Interviewer: The target is a PemK/MazF family toxin from a bacterial type II toxin-antitoxin system, and the binder is a nanobody. What are the two sequences?

Designer: Residue numbers simply count along each chain as shown.

Target: MSLFRFEQCQRRPVLIISNDDYNREFHDVVVCVLTSNQHKDSYSVALENDDLEIGVLPENSIVKAHKLFTIHQSKIIRKFSLVKDEYFEQVAAKIRNLIEQ

Starting binder: DVQLVESGGGLVQAGGSLRLSCAASGFTLSDENMYWGRQAPGKGREWVSGILVDGNATAYASSVKGRFTISRDNAKNTLYLQMNNLKPEDTALYYCVKISTRPESLWERRGITPYWGQGTQVTVSS

This is the structural model for those sequences.
């Protein structure tokens, strides 16, 4: 799963969570926010360099699995890393917990 | 055509230093996020360091942080890795790596294929 920078008023890193079939069919992608803010909650998944399959991060980050939104694909300016499958599964589990009873 | 040519490897005693160079051609190095990777004998490839376009932010794997320094010289279109306090576990083939910033399918999660150089061998003896 890839980390991207989102260009708008501020460049912000995001994790694309929508799958490639969705991304090819639609002009949006569904993302989770990355933050370096150390405020953690039950939907936070810590992201460290050892969680990356490709690339490195300048600083440790947190993925907020409950902060989902769509962005238009044209707003993605750069792909700079890829998380490991096991890391992505942690994020996916938090998203499932958000919507399951 | 994109080419990445690594150099500066060699045999060095533990505690020693080496500086690796990566000459880039076919693109402007300062426009891309650039990385060093390595592959130890009988092991998979691992990421060592990166330097990002935004603010020249640098990142390091935990195993090399504090010992290795990534830098680039935009005038020479060359990426560097300064390696200090080398350890036997740093023995590996070291690669310069480019990841495309604006491919046609930038939003795809799958199919990222980094461009790897041919590598330069670093051997650290005890």

No laboratory test stands behind any of this: the structures and the effects on binding are all a model's predictions.

Interviewer: The first mutation is Leu29Ile, in CDR1 of the binder. How does the mutant do?

Designer: It comes out level with the starting design in the prediction, so the start remains the current lead. Neither Leu29 nor Ile29 has a steady contact with the target. The swap keeps a greasy side chain of the same size, which probably explains why so little changes. Elsewhere, binder Thr101 picks up a contact with target Lys79.

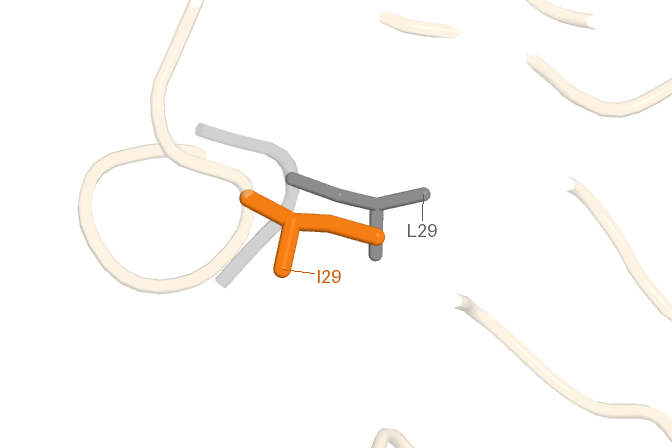
Leu29Ile, with the old side chain in gray and the new one in orange; target residues would be blue, but none is close enough to be drawn. Throughout, dashed lines are the polar contacts of just the one model drawn; a bond that most other predictions lack is treated as absent in the text.

Interviewer: Next is Arg102Leu, in CDR3. A charged residue becomes a greasy one.

Designer: This mutant comes out ahead in the prediction and becomes the current lead, so Leu102 is carried forward. The contacts don't say why: neither Arg102 nor Leu102 steadily touches the target.

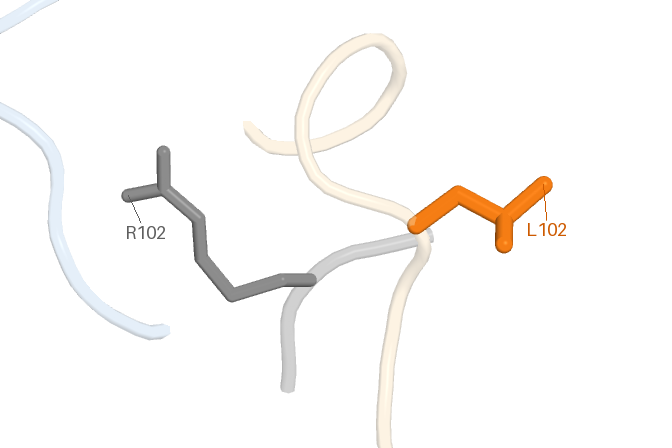
Arg102Leu, with the old binder laid onto the new pose; no target residue is close enough to be drawn.

Interviewer: Arg109Gln is also in CDR3. What does the arginine do before the change?

Designer: First the result: the mutant comes out behind in the prediction, and Arg109 stays. In the current lead, Arg109 lies against target Met1, Ile16, Asn19 and Phe88, and its side chain hydrogen-bonds to the backbone of Ile17. Its own backbone bonds to Asp20. Gln109 keeps both kinds of hydrogen bond, and its side chain also reaches the backbone of Ser18, but the packing against those four residues is gone. The likely reason is that glutamine is shorter and covers less of the surface.

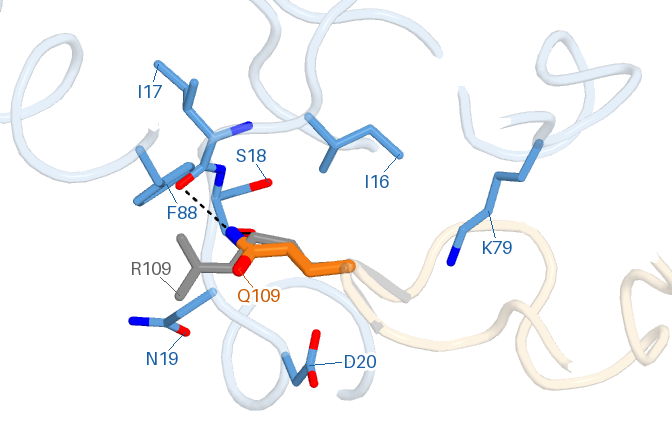
Arg109Gln, shown with target residues Ile16, Ile17, Ser18, Asn19, Asp20, Lys79 and Phe88.

Interviewer: The same position can also be given a large aromatic side chain, in Arg109Tyr.

Designer: That mutant comes out far behind in the prediction, and the current lead is unchanged. The model can't place Tyr109 reliably, so there are no new contacts to interpret. Perhaps a rigid ring can't replace a long, flexible, charged chain that both packs and hydrogen-bonds here.

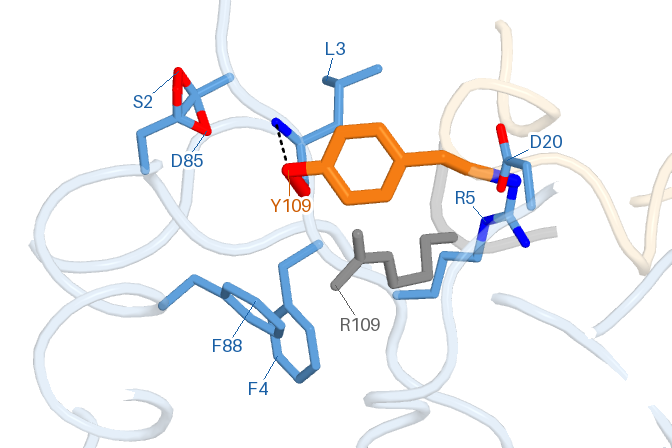
Arg109Tyr, shown near target residues Ser2, Leu3, Phe4, Arg5, Asp20, Asp85 and Phe88.

Interviewer: Back in CDR1, Glu32Arg reverses a charge.

Designer: Far behind is where this mutant comes out in the prediction, so Glu32 is kept. Glu32 makes only slight contact with target Arg78, and the pose of Arg32 is too uncertain to read. Placing a positive charge near the positive Arg78 probably causes repulsion.

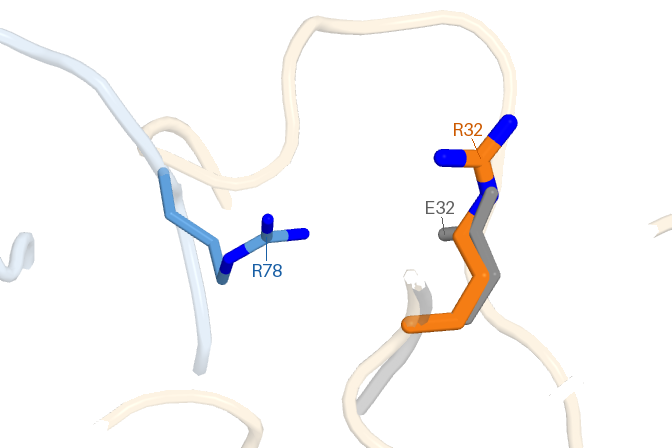
Glu32Arg, laid onto the earlier design's pose, with target residue Arg78.

Interviewer: In CDR3, Arg110Gly removes a whole side chain.

Designer: The mutant comes out behind in the prediction, and Arg110 remains in the current lead. Arg110 forms a salt bridge with target Asp85, which glycine can't do. Gly110 gains a backbone hydrogen bond to target Lys79, but its neighbor Gly111 loses one to the same residue. The missing salt bridge is the likely cost.

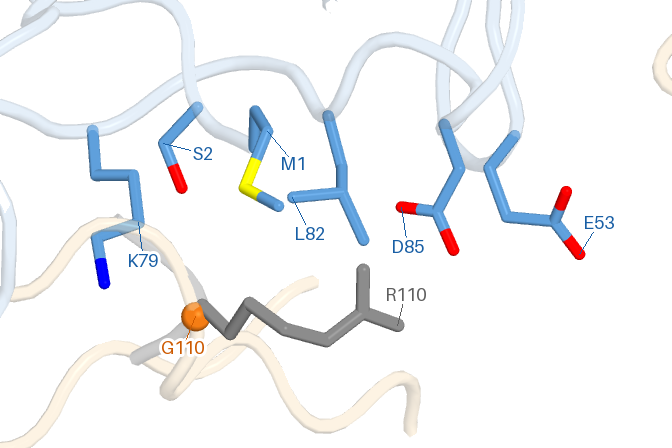
Arg110Gly, shown with target residues Met1, Ser2, Glu53, Lys79, Leu82 and Asp85.

Interviewer: And Arg110Lys, which keeps the positive charge?

Designer: It comes out level in the prediction, and the current lead stands. Lys110 keeps the salt bridge with target Asp85 and also rests against Leu82. Read beside the glycine mutant, this suggests that the positive charge matters more here than the exact side chain.

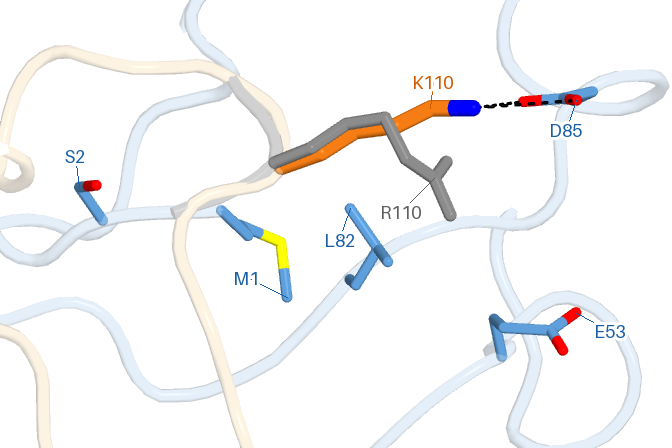
Arg110Lys, shown with target residues Met1, Ser2, Glu53, Leu82 and Asp85.

Interviewer: Now three mutations together: Ala59Trp in CDR2, with Glu108Met and Arg109His in CDR3.

Designer: The triple mutant comes out far behind in the prediction, and none of the three is kept. Before the change, Ala59 sits against target Val56, Leu57 and Pro58, Glu108 has a salt bridge with Arg24 and a backbone bond to Lys79, and Arg109 makes its usual contacts. None of the new side chains is placed with confidence. Losing Arg109 may well contribute, as its other replacements also fall behind, but the trio can't be pulled apart.

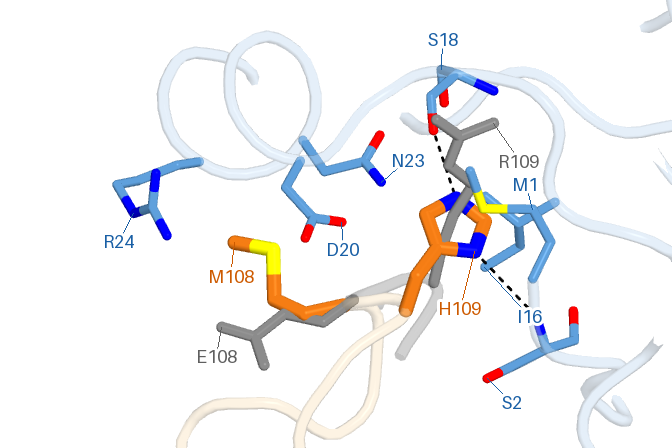
Arg109His and Glu108Met from the triple mutant, shown with target residues Met1, Ser2, Ile16, Ser18, Asp20, Asn23 and Arg24.

Interviewer: Asp31Trp puts the largest side chain into CDR1.

Designer: It comes out behind in the prediction, so Asp31 stays in the current lead. The backbone of Asp31 hydrogen-bonds to target Arg78. Trp31 loses that bond and has only a faint contact with Arg78. Its bulk may disturb the way the loop sits.

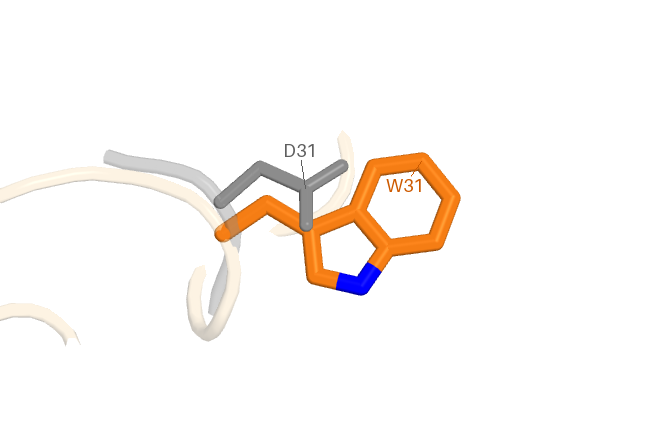
Asp31Trp; no target residue is close enough to be drawn.

Interviewer: Gly55Phe, in CDR2, also swaps something small for something large.

Designer: This one comes out far ahead in the prediction and becomes the current lead, now carrying Leu102 and Phe55. Gly55 has no steady contact with the target. Phe55 lies against target Leu3, Pro13, Pro58 and Phe80, and neighboring Asp54 gains contacts with Leu3, Arg11 and Arg78. Val53 loses its contact with Arg78. The probable gain is a greasy aromatic ring covering a greasy patch that was left open.

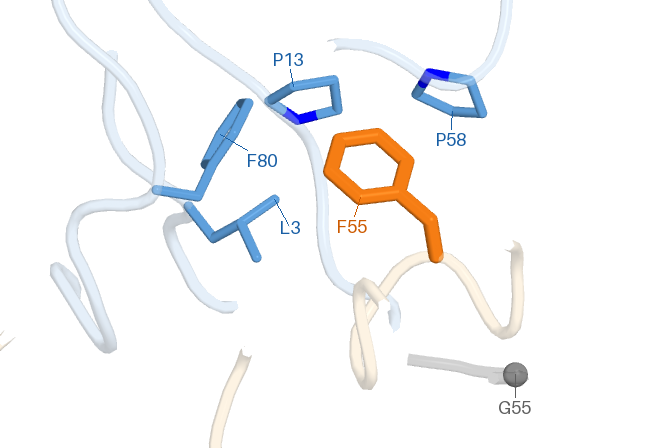
Gly55Phe, with the old binder laid onto the new pose and target residues Leu3, Pro13, Pro58 and Phe80.

Interviewer: On that new background comes Glu108Lys, a charge reversal in CDR3.

Designer: In the prediction it comes out level, and the current lead keeps Glu108. Both residues touch target Asp20, and both make a backbone hydrogen bond to Lys79. That bond doesn't depend on the side chain's charge, which may be why the reversal is tolerated.

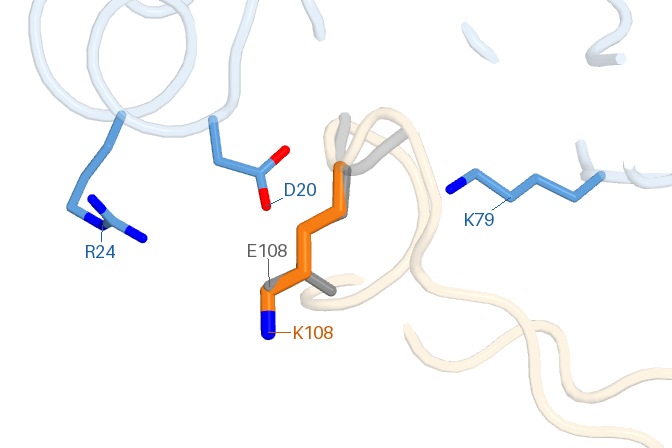
Glu108Lys, shown with target residues Asp20, Arg24 and Lys79.

Interviewer: Pro103Arg, again in CDR3, trades a stiff residue for a long charged one.

Designer: The mutant and the current lead come out level in the prediction, so Pro103 stays. Pro103 has no steady contact with the target, and Arg103 only brushes Ser74. Binder Trp107 loses a contact with target Asp20, without a visible penalty. The side chain probably points at too little of the target to matter.

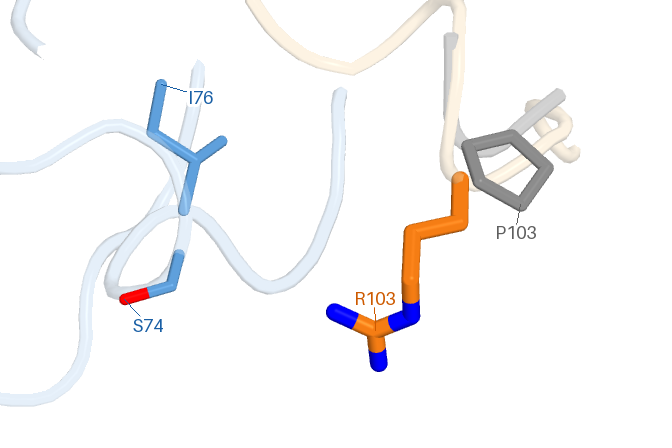
Pro103Arg, shown near target residues Ser74 and Ile76.

Interviewer: Asp31 comes up again, this time as Asp31Asn, close to the original in size but without the charge.

Designer: It comes out level in the prediction, and Asp31 is retained. As with tryptophan, the backbone bond to target Arg78 gives way to a faint contact. Three contacts elsewhere also drop out: Phe55 with Leu3, Thr101 with Lys79 and Arg110 with Leu82. Since asparagine holds level where tryptophan falls behind, size looks a likelier problem than the lost bond, though the two were tried on different backgrounds.

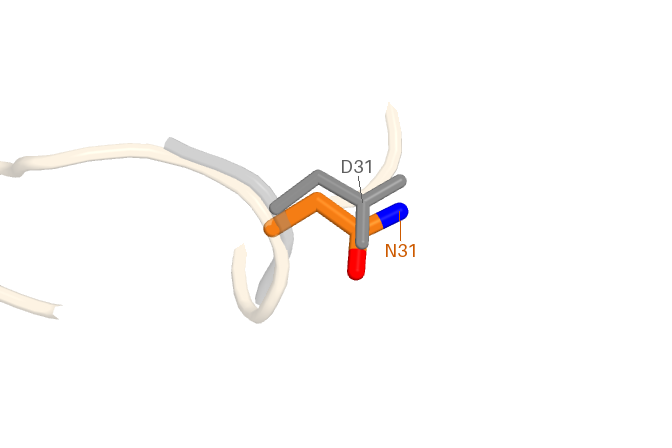
Asp31Asn; no target residue is close enough to be drawn.

Interviewer: The next mutant combines Leu29Ile in CDR1 with Ser105Gln and Glu108Lys in CDR3.

Designer: Together they come out ahead in the prediction, and all three join Leu102 and Phe55 in the current lead. The contacts don't explain it. Residue 29 still has none, residue 105 keeps its backbone bond to target Lys79, and residue 108 keeps its own backbone bond to Lys79 and its touch on Asp20. Leu29Ile and Glu108Lys each come out level alone, on earlier backgrounds, and Ser105Gln is never tried alone, so the credit can't be assigned.

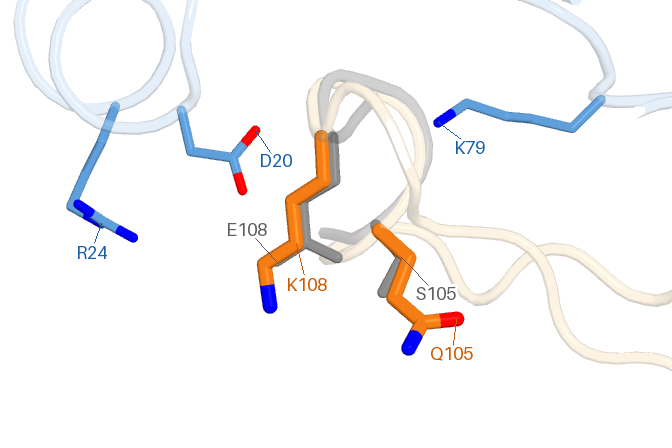
Glu108Lys and Ser105Gln from the triple mutant, shown with target residues Asp20, Arg24 and Lys79.

Interviewer: Three CDR2 mutations follow as a set: Gly50Ser, Asp54Gly and Thr58Ser.

Designer: That set comes out far behind in the prediction, and the current lead keeps all three original residues. Asp54 has salt bridges with target Arg11 and Arg78 and also touches Leu3; Gly54 has no steady contact. Ser50 gains a side-chain hydrogen bond to the backbone of Val56, while residue 58 still only grazes Pro58. Phe55 also loses its contact with Pro13. Removing a negative charge that faces two arginines is the likeliest harm, but the set doesn't isolate it.

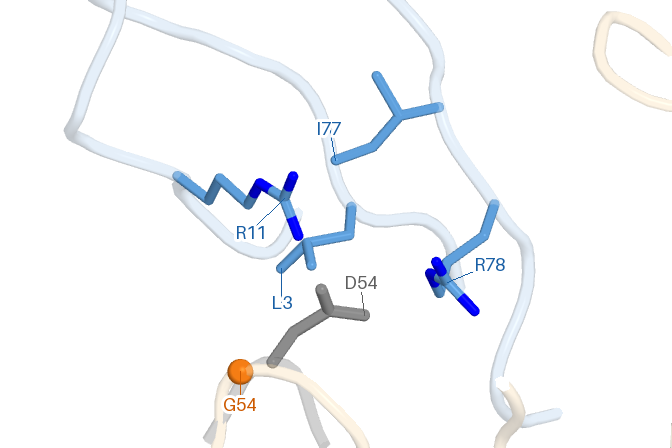
Asp54Gly from the triple mutant, shown with target residues Leu3, Arg11, Ile77 and Arg78.

Interviewer: Pro103Arg returns, now on the updated lead.

Designer: Once more it comes out level in the prediction, and Pro103 stays. Neither residue has a steady contact with the target here. Arg109 loses its contact with target Ile17, with no clear effect. The position still seems to face away from anything important.

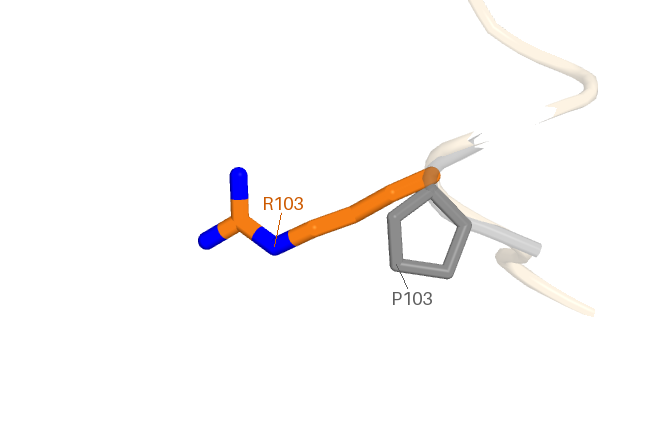
Pro103Arg on the updated lead; no target residue is close enough to be drawn.

Interviewer: Glu32Asp shortens the CDR1 side chain but keeps its charge.

Designer: The prediction has it coming out level, so Glu32 remains. In the current lead Glu32 forms a salt bridge with target Arg78, and Asp32 forms one too. Keeping the negative charge probably preserves what matters, in contrast to the arginine mutant.

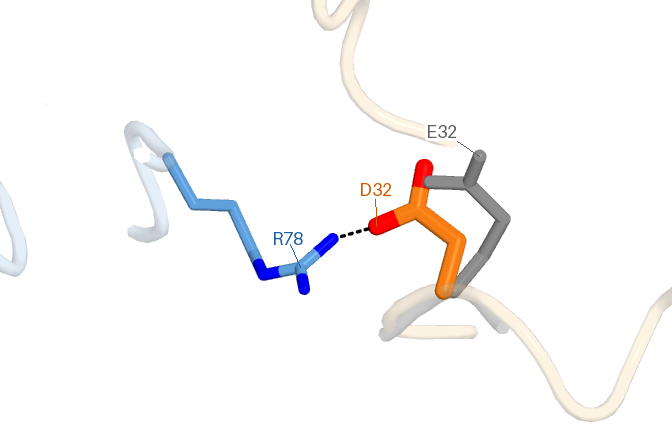
Glu32Asp, shown with target residue Arg78.

Interviewer: Another set of three: Asn33Thr in CDR1, Phe55Leu in CDR2 and Leu106Phe in CDR3.

Designer: The mutant comes out far behind in the prediction, and none of it is adopted. Leu55 still touches target Leu3 and Pro58 but loses Pro13 and Phe80. Phe106 keeps Ile76 but loses Arg78 and the backbone bond to Lys79. Thr33 swaps faint touches on Arg78 and Phe80 for a contact with Val56. Binder Tyr35 also loses its side-chain bond to the backbone of Phe80. Poorer cover of the greasy patch by the smaller Leu55 is one plausible cause, but the three can't be separated.

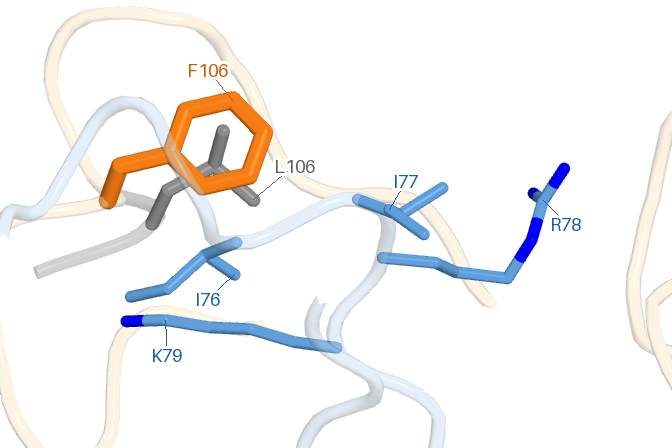
Leu106Phe from the triple mutant, shown with target residues Ile76, Ile77, Arg78 and Lys79.

Interviewer: Which design stands as the best overall?

Designer: The current lead, carrying Leu29Ile, Gly55Phe, Arg102Leu, Ser105Gln and Glu108Lys. It comes out far ahead of the starting design in the prediction.

Final binder: DVQLVESGGGLVQAGGSLRLSCAASGFTISDENMYWGRQAPGKGREWVSGILVDFNATAYASSVKGRFTISRDNAKNTLYLQMNNLKPEDTALYYCVKISTLPEQLWKRRGITPYWGQGTQVTVSS

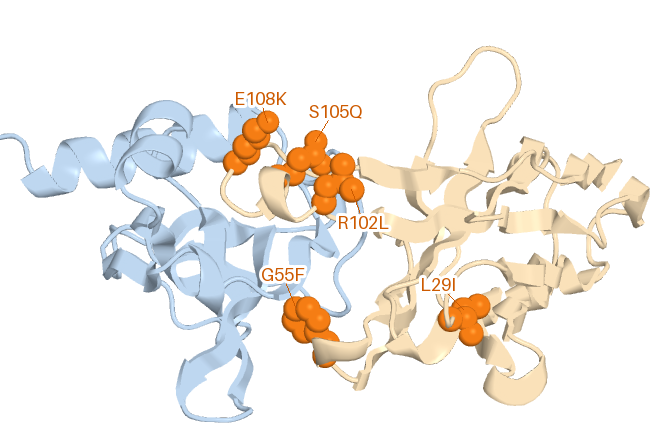
The whole final complex, with the target in pale blue, the binder in pale orange, and the side chains that differ from the start as orange spheres.

Interviewer: So what does this target want from a binder?

Designer: The predictions favor a large aromatic side chain at position 55, over the greasy patch of target Leu3, Pro13, Pro58 and Phe80. Gly55Phe is the clearest single gain; leucine there is seen only in a losing set.

Around that patch, they favor negative charge facing the target's arginines. Position 32 accepts glutamate or aspartate near Arg78, but not arginine. Asp54, which pairs with Arg11 and Arg78, looks worth keeping, though its loss is tested only alongside two other mutations.

In CDR3, they favor arginine at 109, where it packs against residues such as Ile16 and Phe88 while bonding to the backbone of Ile17. Glutamine and tyrosine both fall behind, and histidine does so within a set. Position 110 wants a positive charge, arginine or lysine, to pair with Asp85; glycine is best avoided.

Other positions are more forgiving. At 31, asparagine is tolerated but bulky tryptophan is not. Pro103Arg makes no clear difference on either background, and position 108 accepts either charge. Leu102 is favored for reasons the contacts don't show. Tyr35, Trp47, Trp107 and Ile112 also touch the target in the final model, but no mutation tests them, so their importance remains open.